Client: The binder covers a mostly helical surface of its target, where apolar and aromatic side chains mix with basic ones and a short loop joins in. The target is truncated TetR from Pseudomonadota, and the chain shown may be only one domain of it. The binder is a 74-residue minibinder.

Target sequence: MAKLDKEQVIDNALILLNEVGIEGLTTRKLAQKIGVEQPTLYWHVKNKRALLDALAETILQKHHHHVLPLPNETWQDFLRNNAKSFRQALLMYRDGGKIHAGTRPSESQFETSEQQLQFLCDAGFSLSQAVYALSSIAHFTLIHTNI

Starting binder sequence: EEEEELLDLMIELIELWPEFSKKSSDPEEQKEVLKIVVEAMQKMSSASQASSSSDVKKLIREFIEKLKRRIEEV

A model of the two together, with the target as the first chain:
Amino acid sequence: MAKLDKEQVIDNALILLNEVGIEGLTTRKLAQKIGVEQPTLYWHVKNKRALLDALAETILQKHHHHVLPLPNETWQDFLRNNAKSFRQALLMYRDGGKIHAGTRPSESQFETSEQQLQFLCDAGFSLSQAVYALSSIAHFTLIHTNI
Amino acid sequence: EEEEELLDLMIELIELWPEFSKKSSDPEEQKEVLKIVVEAMQKMSSASQASSSSDVKKLIREFIEKLKRRIEEV
């Protein structure tokens, strides 16, 4: 018997998300869509919160590519392009911005953030100014994805 | 679009804090500018959740002008 893996669960959940939105997305509907019983699904996803966290990370991994500065990119262009890349990723799926708003960063996102902070500090920001800049851009991008 | 224009305004606002720091290292002036920046972000966040995008843009522009005037006073 072929085992269901987490990637298959997440990919089907992204399809289901587009069909029913965040409010309609349930582990019951997901199990039904995949064609498995709910206990089988629970091995991979314990609850809706865990599903949403995994979806948020997967959406960024698949579609948010401008996460670090390109060679010779100014800090202004990096912030602009990073925000556009982030927004574009959140718009790939129905309610993507709402899903991301409720999630915590992964370890890989944390490491990326450290490199972004270093880049801004190298460009002349103090650490507090760099944290503020990145936080402000991400925050406004997320809030205005749904307007 | 509306979101791209907001992003450009945000970038403009973000530039002003390091620009101020290049002109002044006085701790009291630094505290004053920090208060303006923090207030701007708090009000813009609140306005974004409760108000139109047009209102948020107006607020951002007001803080940009406030910071530019403060920088000229250095």

Which residues matter on each side?

Consultant: On the target, Trp75, Leu79, Ala133, Ile137, Phe140 and Ile143 offer apolar surface, Arg80, Lys84 and Arg87 bring positive charge, and Gln76, Gln129, Tyr132 and His139 can hydrogen bond. Phe125 sits in the loop. The binder meets them mainly with helix 1, which carries Leu6, Leu7, Met10, Ile11, Ile14 and Trp17 among acidic residues, and helix 2 adds Val37, Met41 and Met44. Everything said here about structure and binding comes from a prediction model, not from measurement, and real binding may differ.

Client: Start with methionine 10 to tyrosine, in the middle of helix 1. After this change, does the binder attach to the target better than before?

Consultant: No, it is predicted to attach less well. Met10 lies against the target's Ser136 and Phe140, while Tyr10 keeps Phe140 and loses Ser136. The stiffer, bulkier ring probably fits this spot less well than methionine's flexible chain. The parent sequence stays as it is.

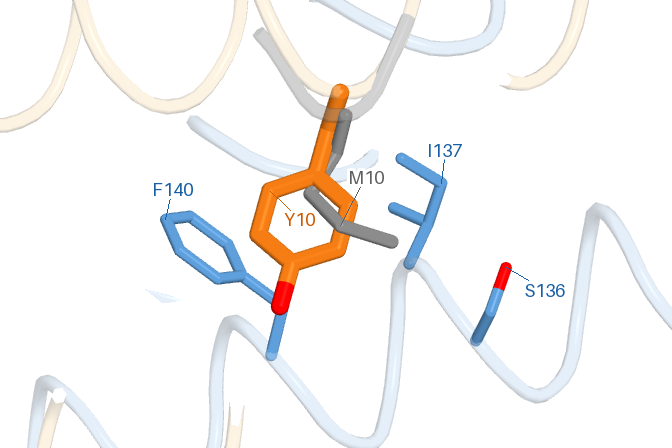
Methionine 10 to tyrosine, with the old side chain in gray, the new one in orange and the target's Ser136, Ile137 and Phe140 in blue. Each close-up shows one of several predicted models, with close polar atoms joined by dashes; the text follows the consensus of the predictions, so the two can differ.

Client: The next mutant pairs leucine 6 to phenylalanine with methionine 10 to arginine, both on helix 1. Claim: it and the parent sequence bind the target about equally. True or false?

Consultant: False; the mutant is predicted to bind far worse. In the parent sequence Leu6 touches His144, and Met10 touches Ser136 and Phe140. With both changes the model no longer places the binder reliably, so there are no new contacts to compare. Arginine's positive charge probably sits badly beside apolar Phe140, but the two changes come together and neither can be blamed alone. Both are dropped.

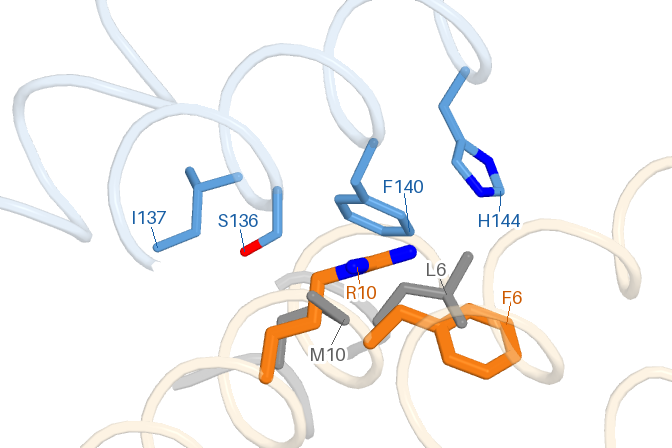
Leucine 6 to phenylalanine and methionine 10 to arginine, near the target's Ser136, Ile137, Phe140 and His144.

Client: Now tryptophan 17 to asparagine with serine 21 to histidine, toward the end of helix 1. Would this mutant outcompete the parent sequence for the target?

Consultant: No, plausibly it would lose. Trp17 covers Gln129 and Tyr132, and Ser21 hydrogen bonds to Gln129. Asn17 gains a hydrogen bond to Gln129 but gives up Tyr132, and His21 has only slight contact with Gln129. A likely reason is that small, polar asparagine cannot replace tryptophan's broad aromatic surface, though the share of each change is unknown. The parent sequence is unchanged.

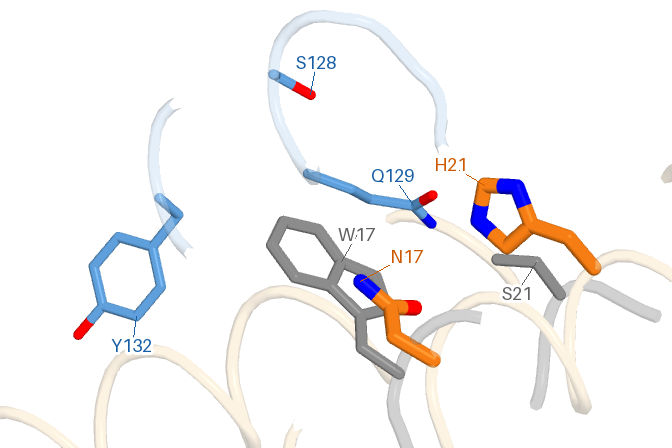
Tryptophan 17 to asparagine and serine 21 to histidine, beside the target's Ser128, Gln129 and Tyr132.

Client: Take leucine 7 to valine on helix 1 together with methionine 41 to isoleucine on helix 2. Positive, negative or null for affinity?

Consultant: Negative, most likely, and by a large margin. Leu7 rests on Arg80 and Ala83 of the target, and Met41 on Tyr132 and Ser136. The model finds no dependable placement for the mutant, so what the new side chains would touch is unknown. Both replacements are still apolar, and the old contacts alone don't explain so large a fall. Leu7 and Met41 stay.

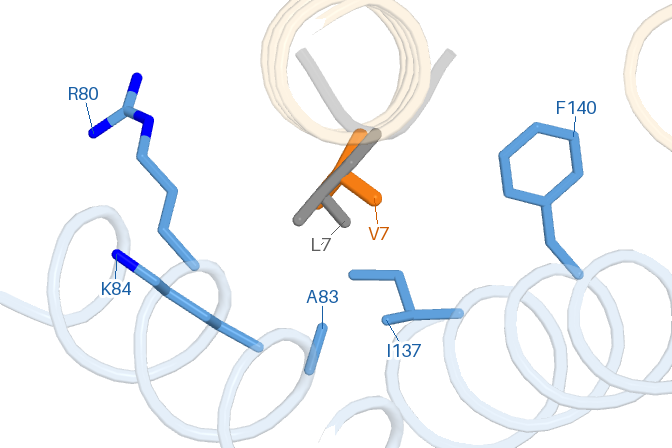
Leucine 7 to valine, near the target's Arg80, Ala83, Lys84, Ile137 and Phe140.

Client: Valine 38 to alanine, on helix 2. Does the binder attach better with this change?

Consultant: No, about as before, according to the prediction. Val38 has only marginal contact with Tyr132, and Ala38 has no lasting contact at all. Elsewhere, Leu7 picks up Ile137 and Leu34 picks up Tyr132, while Ile11 loses Leu79. Trimming a side chain that contributes so little probably costs little. Without a gain, the change is not carried forward.

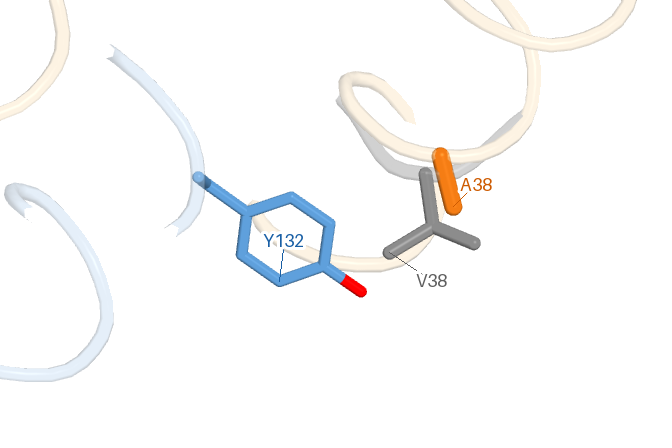
Valine 38 to alanine, facing the target's Tyr132.

Client: Next, glutamate 15 to glutamine on helix 1 and methionine 44 to lysine on helix 2. Claim: this mutant and the parent sequence bind about equally. True or false?

Consultant: False; the mutant is predicted to bind far worse. Glu15 lies against Trp75 and hydrogen bonds to Gln76, while Met44 touches Phe140. Once both are changed, the predicted placement is too uncertain to read contacts from. Lysine brings a charge to a spot where methionine met an aromatic ring, which may be part of the trouble, but the pair can't be separated. The parent sequence keeps Glu15 and Met44.

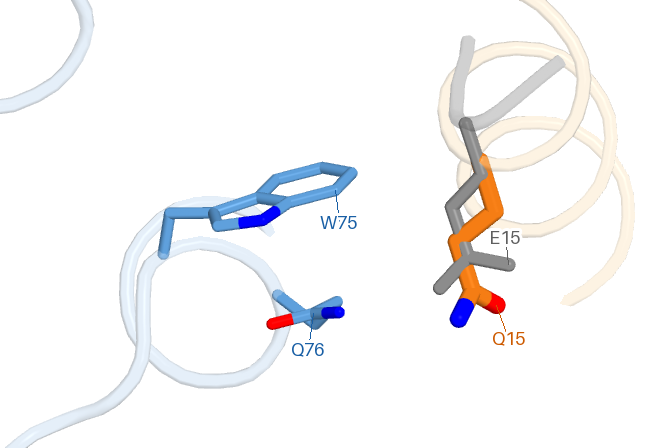
Glutamate 15 to glutamine, beside the target's Trp75 and Gln76.

Client: Position 15 again, glutamate to valine, now with serine 45 to glycine on helix 2. Would this mutant outcompete the parent sequence?

Consultant: No, plausibly it would lose heavily. Glu15 has its contacts with Trp75 and Gln76, and Ser45 hydrogen bonds to His139. The mutant again gets no trustworthy placement. Neither valine nor glycine has a side chain that can hydrogen bond, so both of those links are probably lost, though which loss matters more is unresolved. Both changes are set aside.

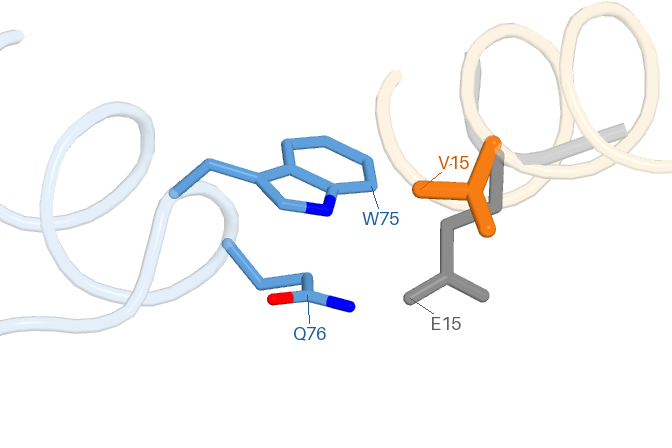
Glutamate 15 to valine, with the mutant laid onto the earlier pose, near the target's Trp75 and Gln76.

Client: Glutamate 3 to glutamine, at the start of helix 1. Positive, negative or null for affinity?

Consultant: Negative, most likely. Glu3 forms a salt bridge with Arg87 and also touches His144. Gln3 keeps His144 but loses Arg87, and Leu7's new contact with Ile137 doesn't make up for it. Glutamine has no charge to pair with the arginine, which is the probable reason. Glu3 remains in the parent sequence.

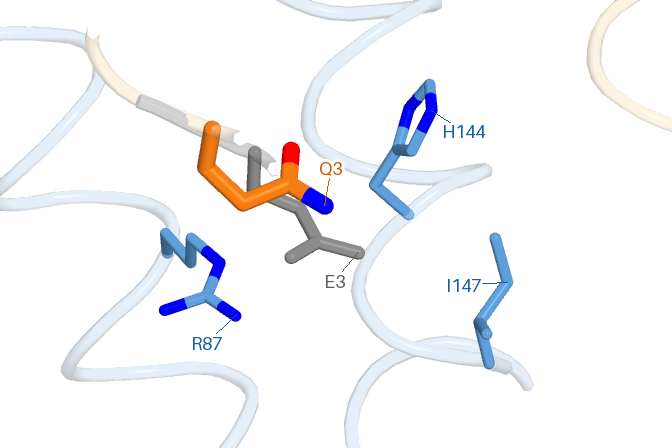
Glutamate 3 to glutamine, near the target's Arg87, His144 and Ile147.

Client: Aspartate 8 to glutamine on helix 1, with serine 45 to histidine on helix 2. Does the binder attach better than before?

Consultant: No, the prediction is that it attaches less well. Asp8 has a salt bridge with Arg80, which Gln8 replaces with a hydrogen bond. His45 keeps the hydrogen bond to His139 and adds contact with His139 and Ile143. The extra contact at 45 doesn't rescue the mutant, and the lost charge pairing at 8 is a plausible cause, although the changes aren't tested apart here. The parent sequence stands.

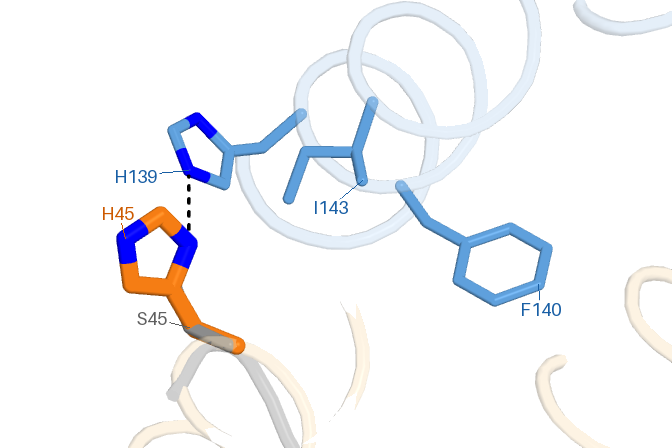
Serine 45 to histidine, near the target's His139, Phe140 and Ile143.

Client: Proline 18 to tyrosine, late in helix 1 and facing the target's loop. Claim: the mutant and the parent sequence bind about equally. True or false?

Consultant: False; the mutant is predicted to bind far better. Pro18 touches only Phe125. Tyr18 reaches Trp75, Ala123, Gly124 and Phe125, and its side chain hydrogen bonds to the backbone of Ala123. Met10 also gains Ile137, while Ser45 loses its hydrogen bond to His139. Part of the benefit may be the removal of proline, which generally suits the inside of a helix poorly. The change is kept, so the parent sequence now carries Tyr18.

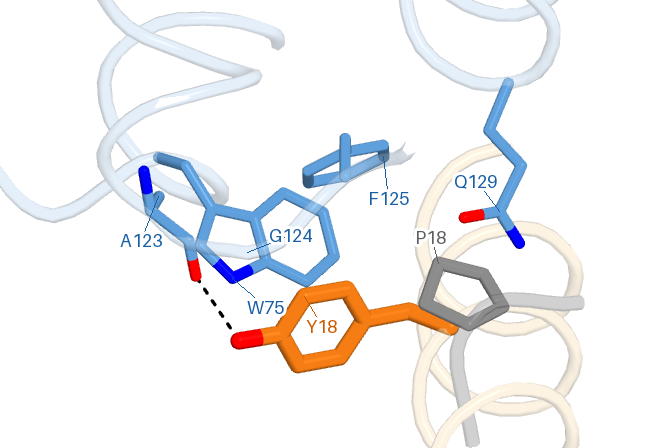
Proline 18 to tyrosine, near the target's Trp75, Ala123, Gly124, Phe125 and Gln129.

Client: On that new parent sequence, isoleucine 11 to glutamate on helix 1 and valine 38 to phenylalanine on helix 2. Would this mutant outcompete it?

Consultant: No, plausibly it would lose by a wide margin. Ile11 lies on Gln76, Leu79 and Arg80, whereas Glu11 forms a salt bridge with Arg87. Val38 touches Tyr132, and Phe38 spreads over Tyr132, Ala133, Ser136 and Ile137. The binder also sits differently on the target, so the contacts can't be compared one for one. A charged side chain probably serves poorly where isoleucine met Leu79, but the two changes aren't separated. The parent sequence keeps Ile11 and Val38.

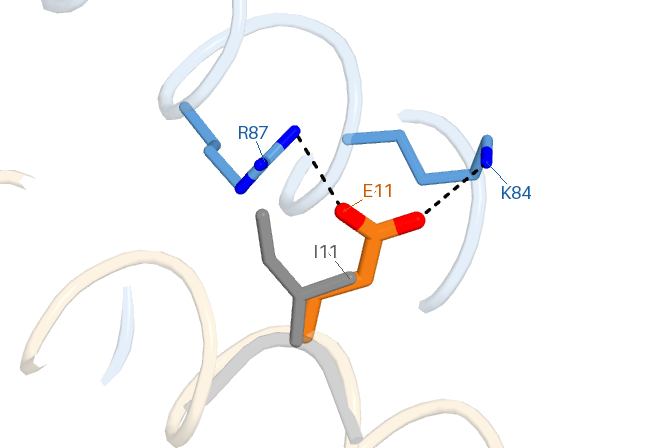
Isoleucine 11 to glutamate, with the old binder laid onto the new pose, near the target's Lys84 and Arg87.

Client: Isoleucine 11 to threonine, by itself. Positive, negative or null?

Consultant: Negative, most likely, and strongly so. Thr11 still touches Gln76 and Arg80 but loses Leu79. Leu7 gains Lys84 and Val56, on helix 3, gains Phe140, yet neither offsets the fall. Threonine is smaller and more polar than isoleucine, which probably suits this partly apolar spot less well. Ile11 stays.

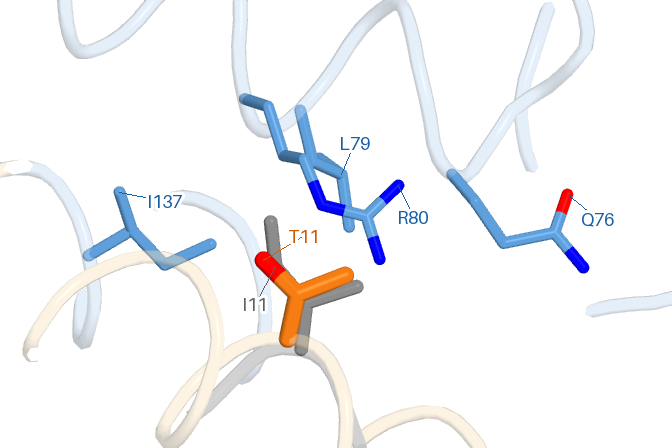
Isoleucine 11 to threonine, near the target's Gln76, Leu79, Arg80 and Ile137.

Client: Glutamate 3 to isoleucine together with tyrosine 18 to valine, both on helix 1. Does the binder attach better after these changes?

Consultant: Yes, it is predicted to attach better. Ile3 gives up the salt bridge with Arg87 but still touches Arg87 and His144, and it adds Phe140. Val18 keeps only Phe125 out of tyrosine's contacts and has no hydrogen bond to Ala123. Leu7 gains Ile137, and Glu15 loses some contact with Gln76. Apolar Ile3 meeting Phe140 may help, but the contacts lost at 18 show no clear benefit, and the pair can't be divided. Both changes are carried forward, so the parent sequence now has Ile3 and Val18.

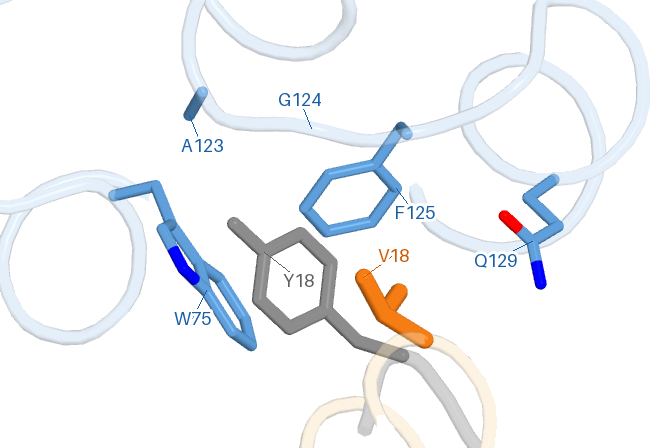
Tyrosine 18 to valine, near the target's Trp75, Ala123, Gly124, Phe125 and Gln129.

Client: From there, leucine 6 to glutamine and aspartate 8 to glutamate, on helix 1. Claim: mutant and parent sequence bind about equally. True or false?

Consultant: False; the mutant is predicted to bind worse. Leu6 touches Phe140 in this parent sequence, and Gln6 still does. Glu8 keeps the salt bridge with Arg80 and lies against it as well. Met10 gains Ser136 and Ile11 loses Leu79. Polar glutamine is probably a poorer partner for Phe140 than leucine, though this mutant alone can't prove it. Neither change is kept.

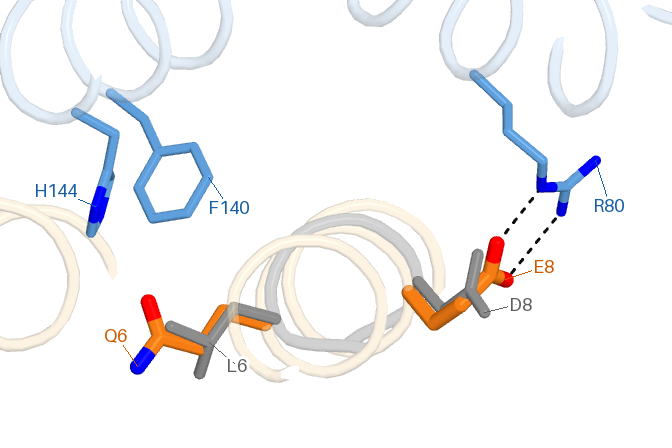
Leucine 6 to glutamine and aspartate 8 to glutamate, near the target's Arg80, Phe140 and His144.

Client: Serine 21 to threonine, near the end of helix 1, with valine 38 to alanine on helix 2. Would this mutant outcompete the parent sequence?

Consultant: Plausibly not; they look evenly matched. Thr21 keeps serine's hydrogen bond to Gln129, as both side chains carry a hydroxyl group. Ala38 retains only a trace of valine's contact with Tyr132. The parent sequence is left alone.

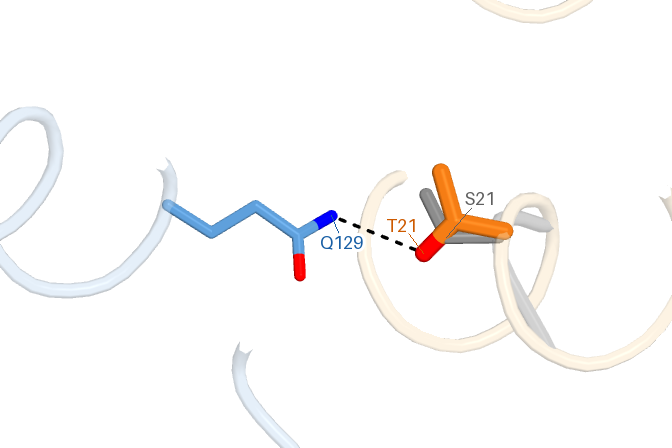
Serine 21 to threonine, beside the target's Gln129.

Client: Methionine 44 to phenylalanine, on helix 2. Positive, negative or null for affinity?

Consultant: Null, most likely. Both Met44 and Phe44 rest on Phe140, and Met10 gains Ser136 in the mutant. One apolar side chain replaces another against the same aromatic ring, which probably explains the small effect. Met44 stays.

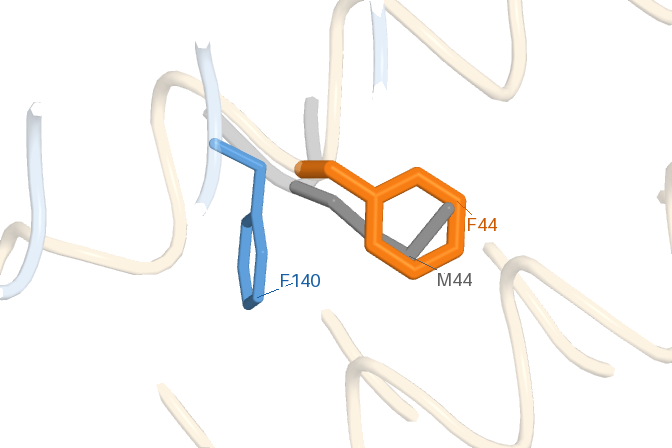
Methionine 44 to phenylalanine, facing the target's Phe140.

Client: Aspartate 8 to glutamate again, this time with serine 45 to aspartate on helix 2. Does the binder attach better?

Consultant: No, about as before, by the model's estimate. Glu8 keeps the salt bridge with Arg80 and adds contact along it. Ser45 only grazes His139, Phe140, Ile143 and His144 in this parent sequence, and Asp45 settles against Ile143. Ile11 loses Leu79. Position 8 keeps its negative charge, which is probably why little changes there. The parent sequence holds.

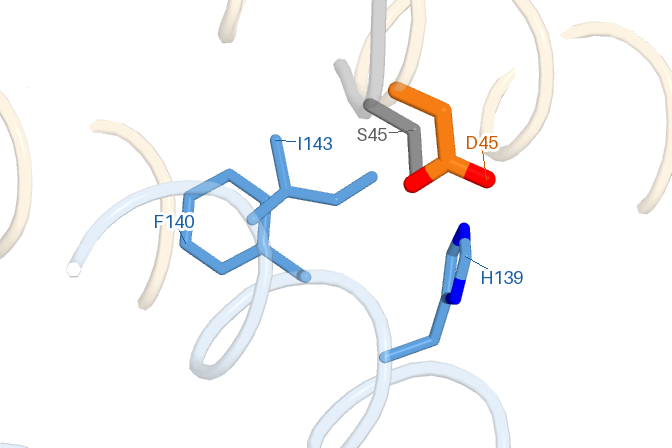
Serine 45 to aspartate, near the target's His139, Phe140 and Ile143.

Client: And aspartate 8 to glutamate with nothing else. Claim: the two bind about equally. True or false?

Consultant: True, about equally, as far as the prediction goes. Glu8 again pairs with Arg80 and lies against it, while Ile11 loses Leu79 and Met44 loses Phe140. Either acid can answer the arginine's charge. This also sheds light on the earlier pair with glutamine 6: since the change at 8 is neutral alone, the loss there points toward glutamine 6. Asp8 is retained.

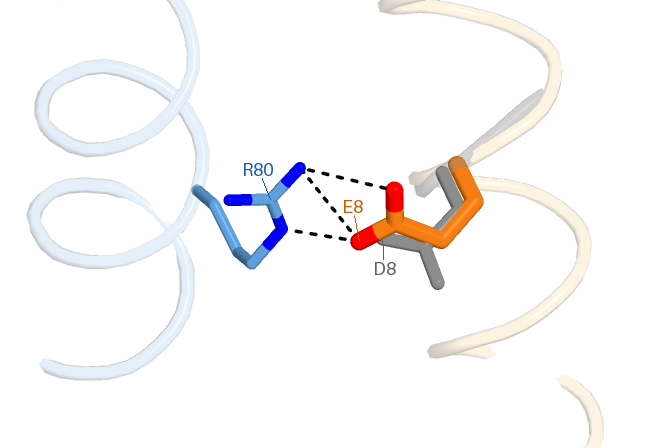
Aspartate 8 to glutamate, facing the target's Arg80.

Client: Isoleucine 14 to leucine on helix 1, with methionine 41 to phenylalanine on helix 2. Would this mutant outcompete the parent sequence?

Consultant: Plausibly not; they look evenly matched. Ile14 touches Trp75, Phe125, Ala133 and Ile137, and Leu14 keeps only Trp75 and Ala133. Phe41 holds Met41's contact with Tyr132 and adds Ser136. Both positions stay apolar, which may be why the balance holds. The parent sequence is not replaced.

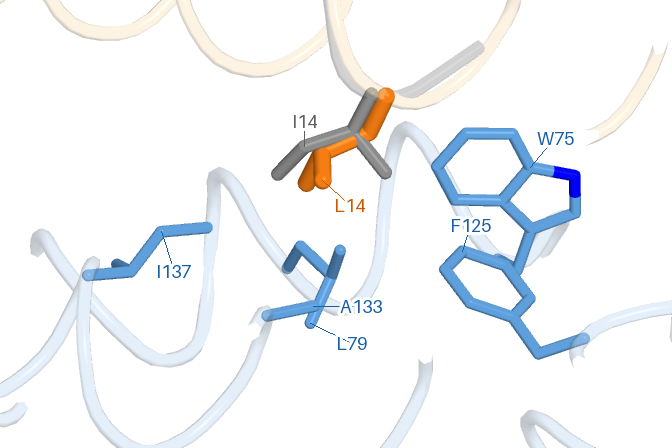
Isoleucine 14 to leucine, near the target's Trp75, Leu79, Phe125, Ala133 and Ile137.

Client: Which sequence is the overall best?

Consultant: The one with isoleucine 3 and valine 18, the only two differences from the starting binder. It is predicted to bind far better than that start.

Final binder sequence: EEIEELLDLMIELIELWVEFSKKSSDPEEQKEVLKIVVEAMQKMSSASQASSSSDVKKLIREFIEKLKRRIEEV

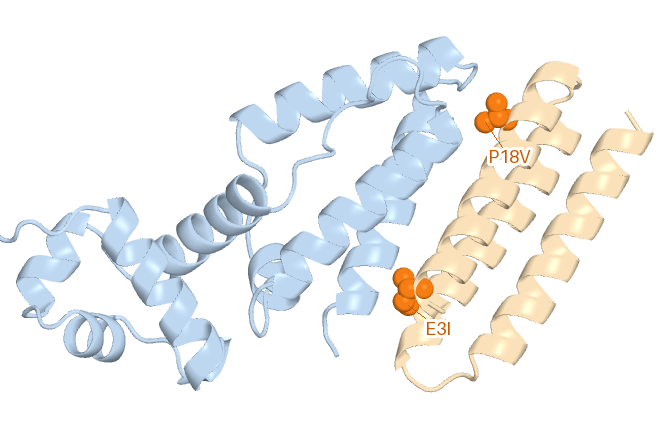
The whole final complex, with the target in pale blue, the binder in pale orange and the side chains that differ from the start shown as orange spheres.

Client: What does this target want from a binder?

Consultant: The predictions favor a helix 1 with an apolar face and a few well-placed polar contacts. Ile11 is the clearest requirement, since threonine alone costs a great deal. Met10 suits the surface near Phe140 better than tyrosine, and Leu6 appears better than glutamine. At 14, isoleucine and leucine look interchangeable, given that leucine was paired with phenylalanine 41. Trp17 is worth keeping for Gln129 and Tyr132, though asparagine was judged only alongside histidine 21.

Position 8 wants an acid for Arg80, and aspartate or glutamate will do. Keeping Glu15 near Trp75 and Gln76 is prudent, because both mutants that lose it fare far worse, each with a second change. Position 21 accepts serine or threonine, either of which hydrogen bonds to Gln129. At position 3, glutamine is worse than glutamate, while isoleucine belongs to the best design, so apolar contact there may stand in for a salt bridge.

Position 18 should not be proline. Tyrosine is far better, and valine does well alongside isoleucine 3, so a large side chain isn't essential.

Helix 2 is more forgiving. Position 38 tolerates alanine, and 44 takes methionine or phenylalanine against Phe140. Lysine at 44 and arginine at 10 appear only in pairs that fail badly, which makes positive charge near Phe140 a risk to avoid rather than a proven fault. Valine 7 with isoleucine 41 also fails badly, so even mild apolar swaps deserve testing one at a time.